# Fitting a minibinder to the helical face of a putative pre-16S rRNA nuclease

The surface in question is a helix and its neighbouring loops on a putative pre-16S rRNA nuclease from Candidatus Chisholmbacteria. Hydrophobic side chains line the middle of this helix, with positive charge toward its beginning and acidic residues toward its end. An 85-residue minibinder covers it, mainly with its third and fourth helices.

The target sequence: MVILGVDYGLKNIGLAIATSPLAEPLANLRVSSGIHKKLQKICLNLQVEKIVIGMSEGKIANEIHRFATQLEKGLNIPIVFQDEALTTRHATQNLSESQTKKKKRQGPKHSFAASLILQEYLDTLKDGSVI

The starting binder: MTGEEFLREVREALRGKDDLDRAERVSRVVDRYPFSGDMRRFRQALLDVIMELFRSGDEDDREFARRLFRRLVRYMQKKVRRAMQ

A model of the two together, with the target as the first chain:
């Protein structure tokens, strides 16, 4: 089963892929007007059968739901959310980022975050194999 | 190293003096626990990224690293606890 993991952010989206019980970082994409079409193309090319999106509390949750809704419009692939309810307790998305923008060639941090999200989901399938 | 020792040593590592110290200590505990080779590499790759971000002069990078580190630690603790069941 081919599963795509997604770490959604307002400026960047991290992707991870699993074709085995181990998730791997795939890509870090910048959010742009064509982002949904780009993701739909990736899903088709890799024959993705399920999408796992990390879910967070706070205002970002609404943006994640909107993102998922738009993505679904072009795909016939189930989308599930992986909660991080035990992680960040504050939705501290503000502050310094609005300041000066530095160089954008950031490392692959978003794809690694996506790989952890996807790995958390994959581990639930092993424990839930009693279906 | 047993799962109980892992959980204890991770708790002790989290008493480190700053973000980078805590991540470096957790990395050493992960090196000693008998994870499978693939799982150890997965966790060390995440810790390497986290430590690099903690060394960054960019506060947004350090904040991202704090969230990722916390999530990774909780994930590893949960996995080890389940293996002990």
């Amino acid at each position: 089963m081919v599963i795509l993991g997604v770490d959604y952010g307002l400026k960047n989206i991290g992707l991870a892929i699993a074709t085995s019980p181990l998730a791997e970082p795939l890509a870090n994409l910048r959010v742009s007007s064509g982002i949904h079409k780009k993701l739909q193309k990736i899903c088709l090319n890799l024959q993705v059968e399920k999408i796992v999106i990390g879910m967070s509390e706070g205002k970002i949750a609404n943006e994640i739901h909107r993102f998922a809704t738009q993505l679904e419009k072009g795909l016939n692939i189930p989308i599930v959310f992986q909660d991080e309810a035990l992680t960040t307790r504050h939705a501290t998305q503000n502050l310094s980022e609005s300041q000066t923008k530095k160089k954008k060639r950031q490392g692959p941090k978003h794809s690694f975050a996506a790989s952890l999200i996807l790995q958390e989901y994959l581990d639930t399938l092993k424990d839930g194999s009693v279906i | 190293m047993t799962g109980e020792e892992f959980l204890r040593e991770v708790r002790e590592a989290l008493r480190g003096k700053d973000d980078l110290d805590r991540a470096e200590r957790v990395s050493r505990v992960v090196d000693r626990y008998p994870f499978s080779g693939d799982m150890r590499r997965f966790r060390q790759a995440l810790l390497d990224v986290i430590m690099e971000l903690f060394r960054s002069g960019d506060e947004d990078d350090r904040e991202f690293a704090r969230r990722l580190f916390r999530r990774l630690v909780r994930y590893m603790q949960k996995k080890v606890r389940r293996a002990m069941q």

Every structure here is a model, and each effect on binding is calculated, not measured in an experiment. Each design is built from, and compared with, the best one so far, which we call the working design.

## Helix 4 and the edges of the site

The first binder design, Asp60→Lys + Arg67→Tyr + Arg71→Tyr, is predicted to be very harmful. Originally, the binder's Arg71 forms salt bridges with the target's Glu84 and Glu120, and its Asp60 hydrogen-bonds to the target's Ser96. These links vanish and the binder adopts a different pose, with Tyr67 against the target's Leu116 and Glu120 and Tyr71 over by the target's Leu22, Phe112 and Gln119. Tyrosine cannot pair charges with glutamate, which may contribute, though the three substitutions are not separated.

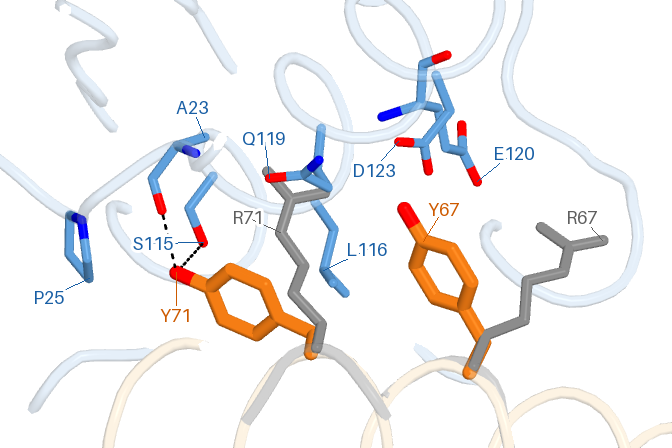
Arg71→Tyr and Arg67→Tyr near target Ala23, Leu116, Gln119 and Glu120, with the old binder laid onto the new pose; old side chains are gray, new ones orange and target residues blue. Only one of the repeated predictions is pictured each time, with dashes for its possible hydrogen bonds; the text counts only contacts that most of the models share.

Asp38→Ser + Glu63→Arg + Arg71→Tyr is also predicted to do severe harm. The model cannot place this binder reliably, so there are no new contacts to read. In the working design, Asp38 rests on the target's Leu22 and Glu63 has no lasting partner. Removing Arg71 is common to both designs so far, making its salt bridges a reasonable suspect.

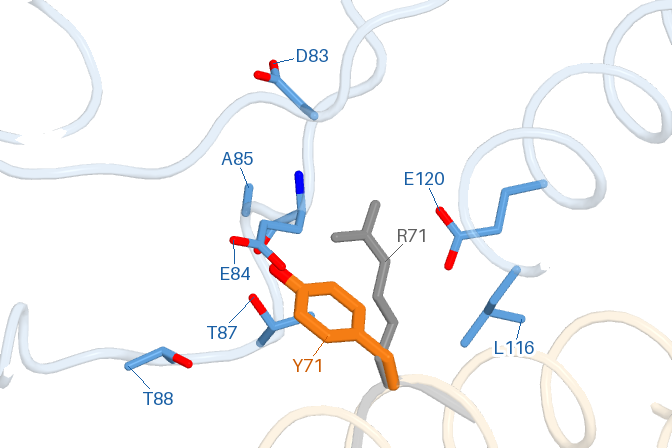
Arg71→Tyr near target Glu84, Leu116 and Glu120, with the variant laid onto the earlier design's pose.

For Phe42→Leu + Asp60→Lys + Arg74→Lys, the prediction is strongly harmful, again without a dependable pose. The binder's Phe42 normally lies against the target's Leu22, Ser115 and Gln119, a spread that leucine may be too small to cover. However, the design also replaces the binder's partners for the target's Ser96 and Thr87, so the cause stays open.

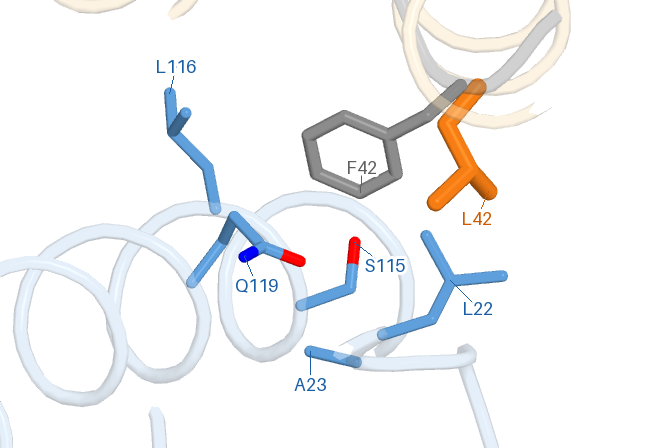
Phe42→Leu with target Leu22, Ser115, Leu116 and Gln119.

Arg70→Ile + Arg74→Lys + Arg82→Lys is predicted to be harmful. The binder's Arg70 and Arg74 both sit near the target's Arg89, so removing them might seem to relieve repulsion. Yet neither replacement keeps hold of the target, and Arg74's contact with the target's Thr87 disappears. Lys82 only grazes the target's Asp127, as arginine did. The lost packing may outweigh both the relief and a new hydrogen bond from the binder's Arg71 to the backbone of the target's Asp83.

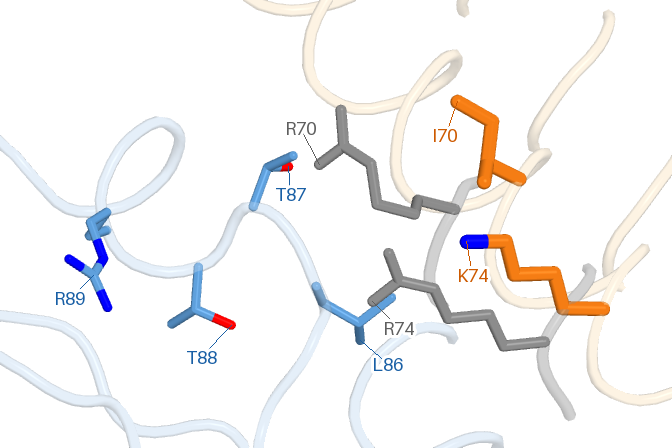
Arg74→Lys and Arg70→Ile beside target Leu86, Thr87 and Arg89.

Glu63→Asp + Phe64→Val + Arg82→Lys comes out as very harmful in the prediction, and no trustworthy pose emerges. Two of these substitutions are conservative and affect residues with little contact. The binder's Phe64, by contrast, spans the target's Lys109, His110 and Ala113. Trading its broad ring for a short, branched valine is the likeliest source of trouble.

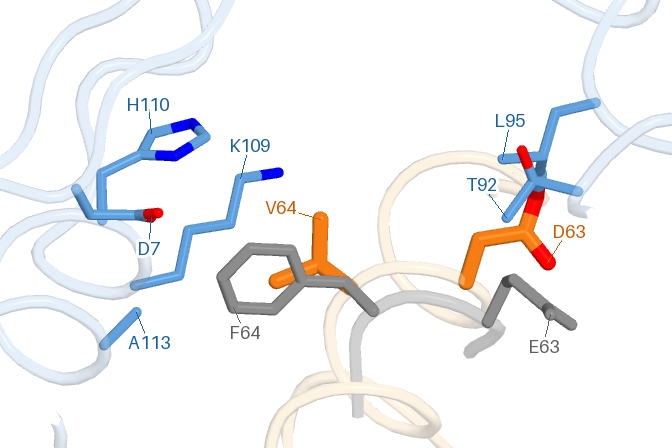
Phe64→Val and Glu63→Asp, with target residues including Lys109, His110 and Ala113.

## Helix 3 opposite the target's Phe112

Val49→Phe + Gln77→Arg is predicted to be helpful and becomes the working design. The binder's Val49 touched the target's Lys109 and Phe112, and the larger ring reaches Pro108 as well, while the binder's Leu53 loses Lys109. Position 77 stays clear of the target. Elsewhere, the binder's Arg71 gains hydrogen bonds to the backbone of the target's Asp83 and Glu84 and leans on Leu86. The benefit could come from either region.

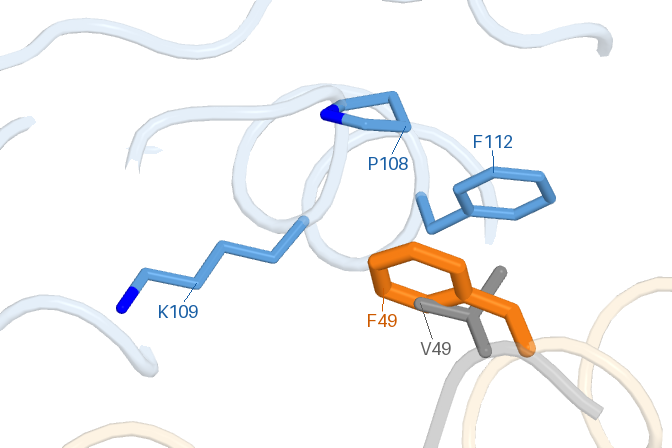
Val49→Phe facing target Pro108, Lys109 and Phe112.

Asp18→Lys + Phe49→Ala + Glu52→Arg brings a further predicted helpful change, and all three are carried forward along with Arg77. The binder's Ala49 touches only the target's Phe112, but its Leu53 regains the target's Lys109. Arg52 just brushes Phe112, and Lys18 is away from the interface. Evidently a large ring at position 49 is not required. Whether the gain comes from the smaller side chain or the added positive charge is unresolved.

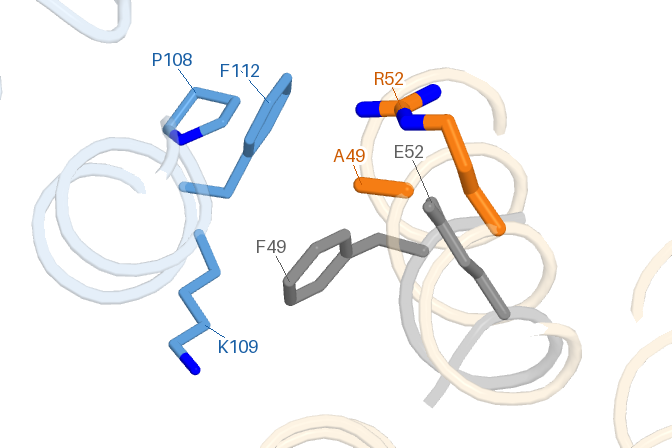
Phe49→Ala and Glu52→Arg with target Pro108, Lys109 and Phe112.

## Along the target helix, from Lys109 to Asp123

The model predicts Arg43→Trp + Asp61→Gln + Tyr75→Asn to be highly harmful. Without its charge, binder position 61 loses the salt bridge to the target's Lys109. Asn75 still meets the target's Leu116 and Glu120 but no longer reaches Asp123, and Trp43 finds no partner. The pose shifts, and the binder's Phe64 comes away from the target's His110 and Ala113. Loosening both ends of the interface together probably explains the damage.

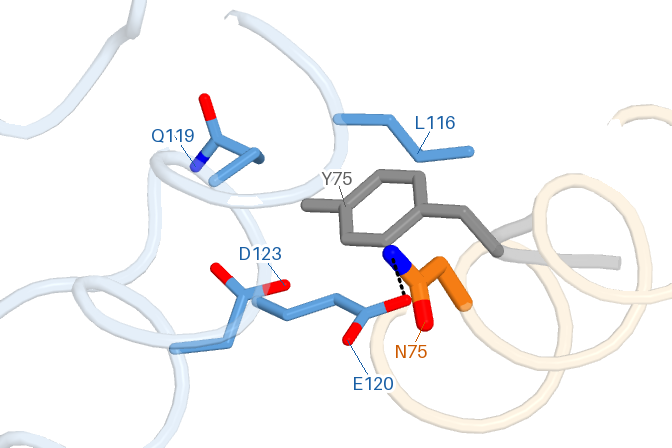
Tyr75→Asn with target Leu116, Gln119, Glu120 and Asp123.

Ser36→Arg + Leu46→Tyr + Glu63→Ser likewise carries a large, harmful predicted effect. The binder's Leu46 had nestled against the target's Phe112 and Leu116, while its Ser36 hydrogen-bonded to the backbone of the target's Ile131. Now the binder sits differently, and none of the new residues holds a contact. A bulky, polar-tipped tyrosine may not fit leucine's space, and removing Glu63 from near the target's like-charged Glu97 does not rescue the design.

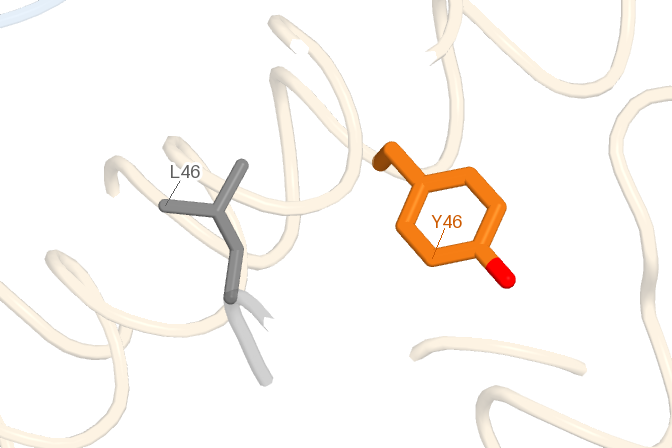
Leu46→Tyr, with the old binder laid onto the new pose and no target residue near enough to draw.

## The rim near the target's Leu22 and Ile131

Asp38→Glu + Arg40→Lys is predicted to be harmless, with no real gain, so the working design stands. The binder's Glu38 meets the target's Leu22 more lightly than aspartate did, and position 40 makes no lasting contact with either side chain. Both swaps preserve charge at the rim, which probably explains the indifference.

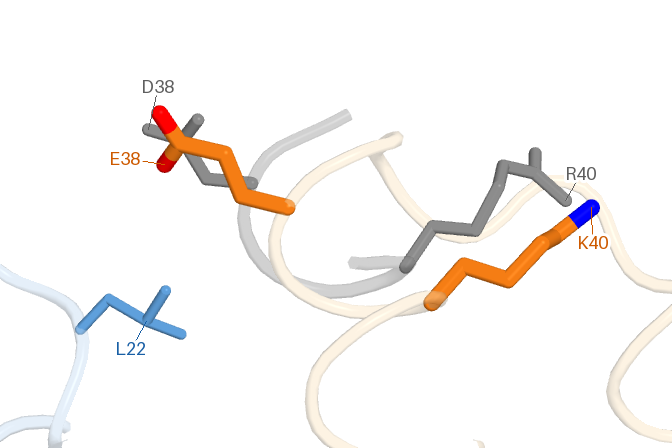
Asp38→Glu and Arg40→Lys near target Leu22.

On its own, Arg43→Leu is predicted to be helpful, and it joins the working design. The binder's arginine only skimmed the target's Ile131, and leucine has no regular contact at all. The binder's Asp38 and Met39 even let go of the target's Leu22, and its Lys79 lies less closely against the target's Asp123, though their salt bridge survives. The contacts do not explain this gain.

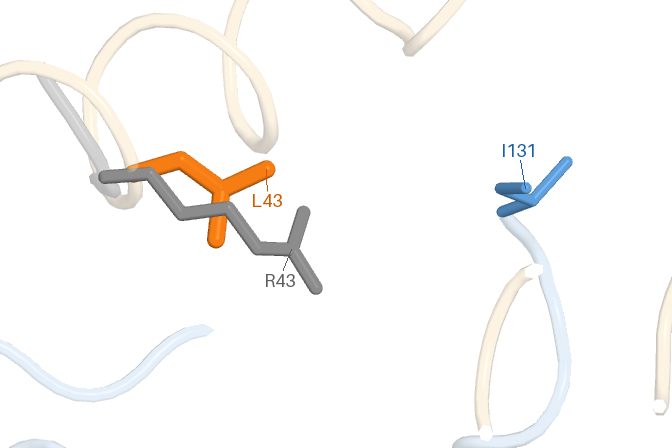
Arg43→Leu near target Ile131.

## The centre and far end of helix 4

Leu68→Ala, another lone substitution, is predicted to be very harmful. The binder's Leu68 rests on the target's Ala113, and alanine falls short of it. The binder's Phe64 loses Ala113 too. Because the target offers only a methyl group here, the binder apparently must supply the bulk, and leucine may also brace the neighbouring ring.

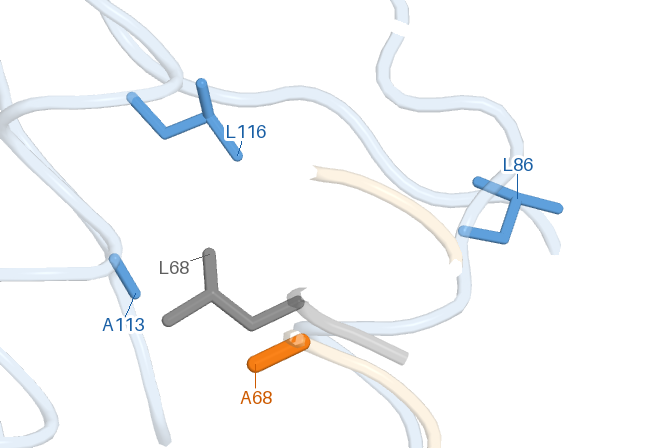
Leu68→Ala with target Leu86, Ala113 and Leu116.

The prediction for Tyr75→Phe is neutral, and tyrosine stays. The binder's ring still lies across the target's Leu116, Gln119, Glu120 and Asp123, although the hydrogen bond to Asp123 is gone. Meanwhile the binder's Ser36 picks up a bond to the backbone of the target's Ile131. This suggests that the ring matters more than its hydroxyl.

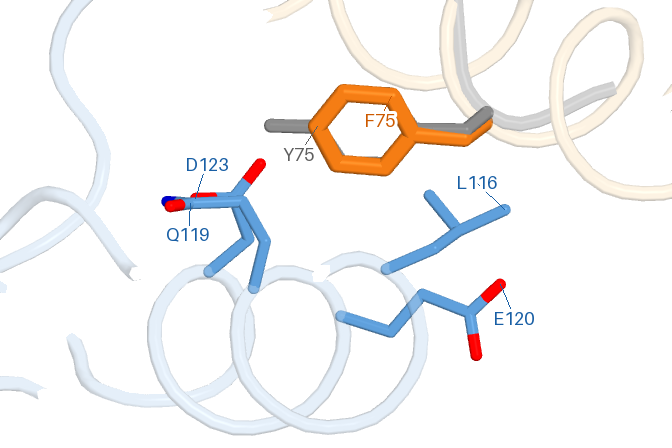
Tyr75→Phe against target Leu116, Gln119, Glu120 and Asp123.

Ala45→Leu + Tyr75→Trp + Lys79→Arg is predicted to be harmful. Most contacts look intact: the binder's Trp75 keeps tyrosine's partners and hydrogen bond, and Leu45 meets the target's Phe112 more fully than alanine did. Arg79 retains the salt bridge to the target's Asp123 and the bond to the backbone of Val130, but leans on Val130 instead of Ile131. Three larger side chains may crowd the interface, though the contacts show no clear cause.

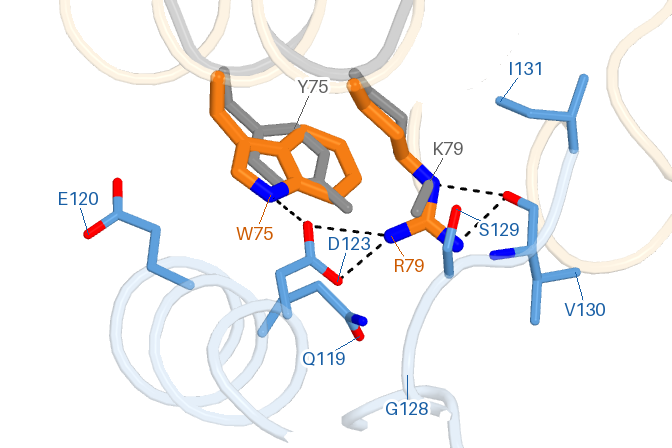
Tyr75→Trp and Lys79→Arg with target Glu120, Asp123, Val130 and Ile131.

With Ala49→Phe + Tyr75→Ser + Lys79→Glu, the predicted effect is severely harmful, and the binder's placement becomes uncertain. Phenylalanine was accommodated at position 49 earlier, albeit with different neighbours, so suspicion falls on the other two. Serine removes the binder's ring from the target's Leu116, and glutamate would put a negative charge beside the target's Asp123, where lysine made a salt bridge.

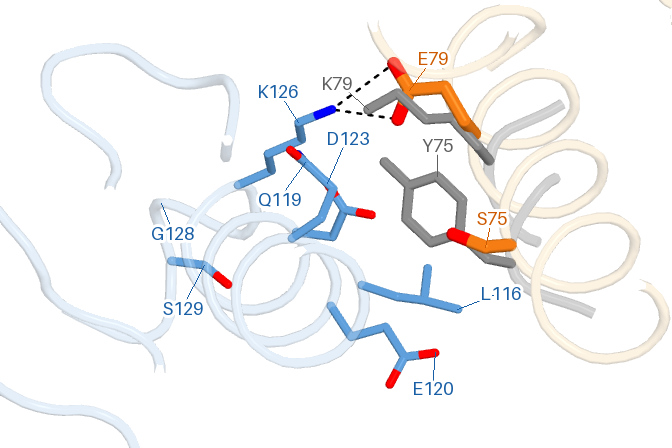
Tyr75→Ser and Lys79→Glu near target Leu116, Gln119, Glu120 and Asp123.

## Around the target's Lys109

Leu53→Glu is predicted to be harmless but no better, and it is not kept. The binder's glutamate lies along the target's Lys109 as leucine did, and its Asp61 moves into closer contact with that lysine. Despite the opposite charges, Glu53 forms no salt bridge. The position seems to accept either a hydrophobic or an acidic side chain.

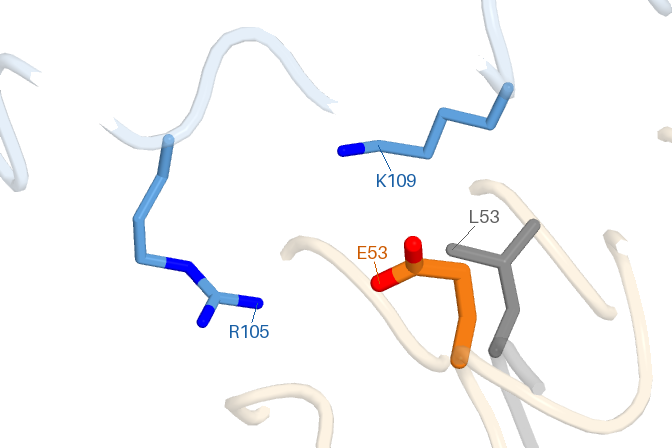
Leu53→Glu beside target Arg105 and Lys109.

Phe64→Trp + Lys79→Leu registers as harmful in the prediction. The binder's Trp64 keeps the target's Lys109, His110 and Ala113 but misses Thr87, which phenylalanine touches in the working design. Leu79 gives up the salt bridge to the target's Asp123, the bond to the backbone of Val130 and the contact with Ile131. Those losses look the more serious, although neither substitution is tested alone.

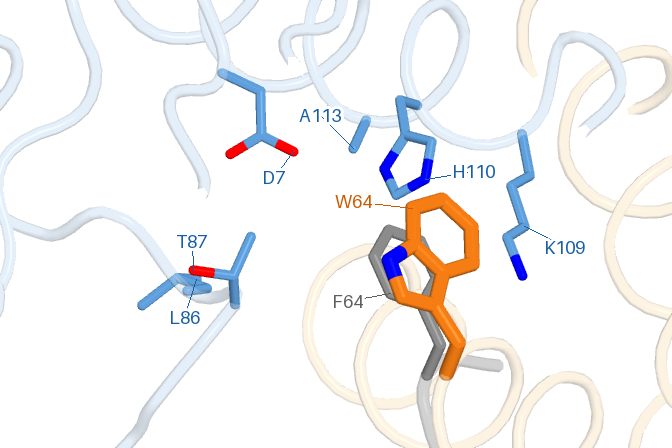
Phe64→Trp with target Thr87, Lys109, His110 and Ala113.

## The complex as a whole

The best design overall is the one that introduced Arg43→Leu. Relative to the start, it carries Asp18→Lys + Arg43→Leu + Val49→Ala + Glu52→Arg + Gln77→Arg. It is predicted to bind far better, and its modelled interface is confident.

Its sequence: MTGEEFLREVREALRGKKDLDRAERVSRVVDRYPFSGDMRRFLQALLDAIMRLFRSGDEDDREFARRLFRRLVRYMRKKVRRAMQ

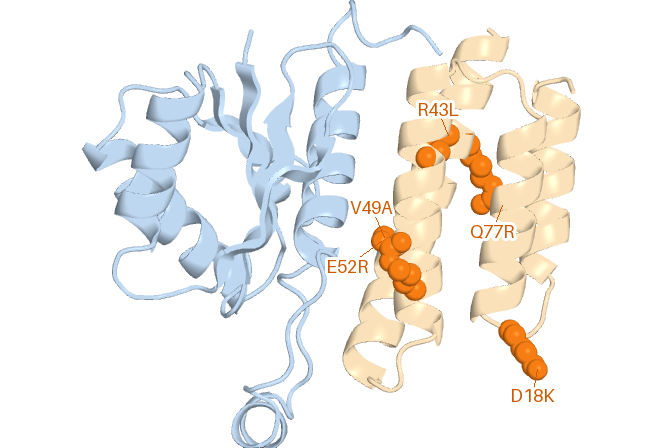
The whole final complex, with the target in pale blue, the binder in pale orange and side chains that differ from the start as orange spheres.

## What this target wants

The predictions favor a hydrophobic centre on the binder, with Phe42, Leu46, Leu68 and Leu72 covering the target's Leu22, Phe112, Ala113 and Leu116. Leu68 has the most direct support. Aromatic rings flank this centre: phenylalanine at binder position 64, and tyrosine or phenylalanine at 75.

Around them, the predictions favor complementary charges: the binder's Asp61 against the target's Lys109, Arg71 against Glu120 and Lys79 against Asp123, although these were only changed in combinations. In the final model, the binder's Arg67 and Arg71 also bond to the backbone of the target's Leu86 and Glu84, and its Tyr33, Phe35 and Ala83 gather around the target's Ile131. Binder positions 38, 40, 49 and 53 allow some variation, and leucine is preferred to arginine at 43.

The predictions argue against shrinking the binder's side chains at 42, 64, 68 or 75, and against removing the charges at 61, 71 or 79. Extra bulk is no safe remedy either, since designs with tyrosine at 46 or tryptophan at 64 or 75 are all predicted to bind less well.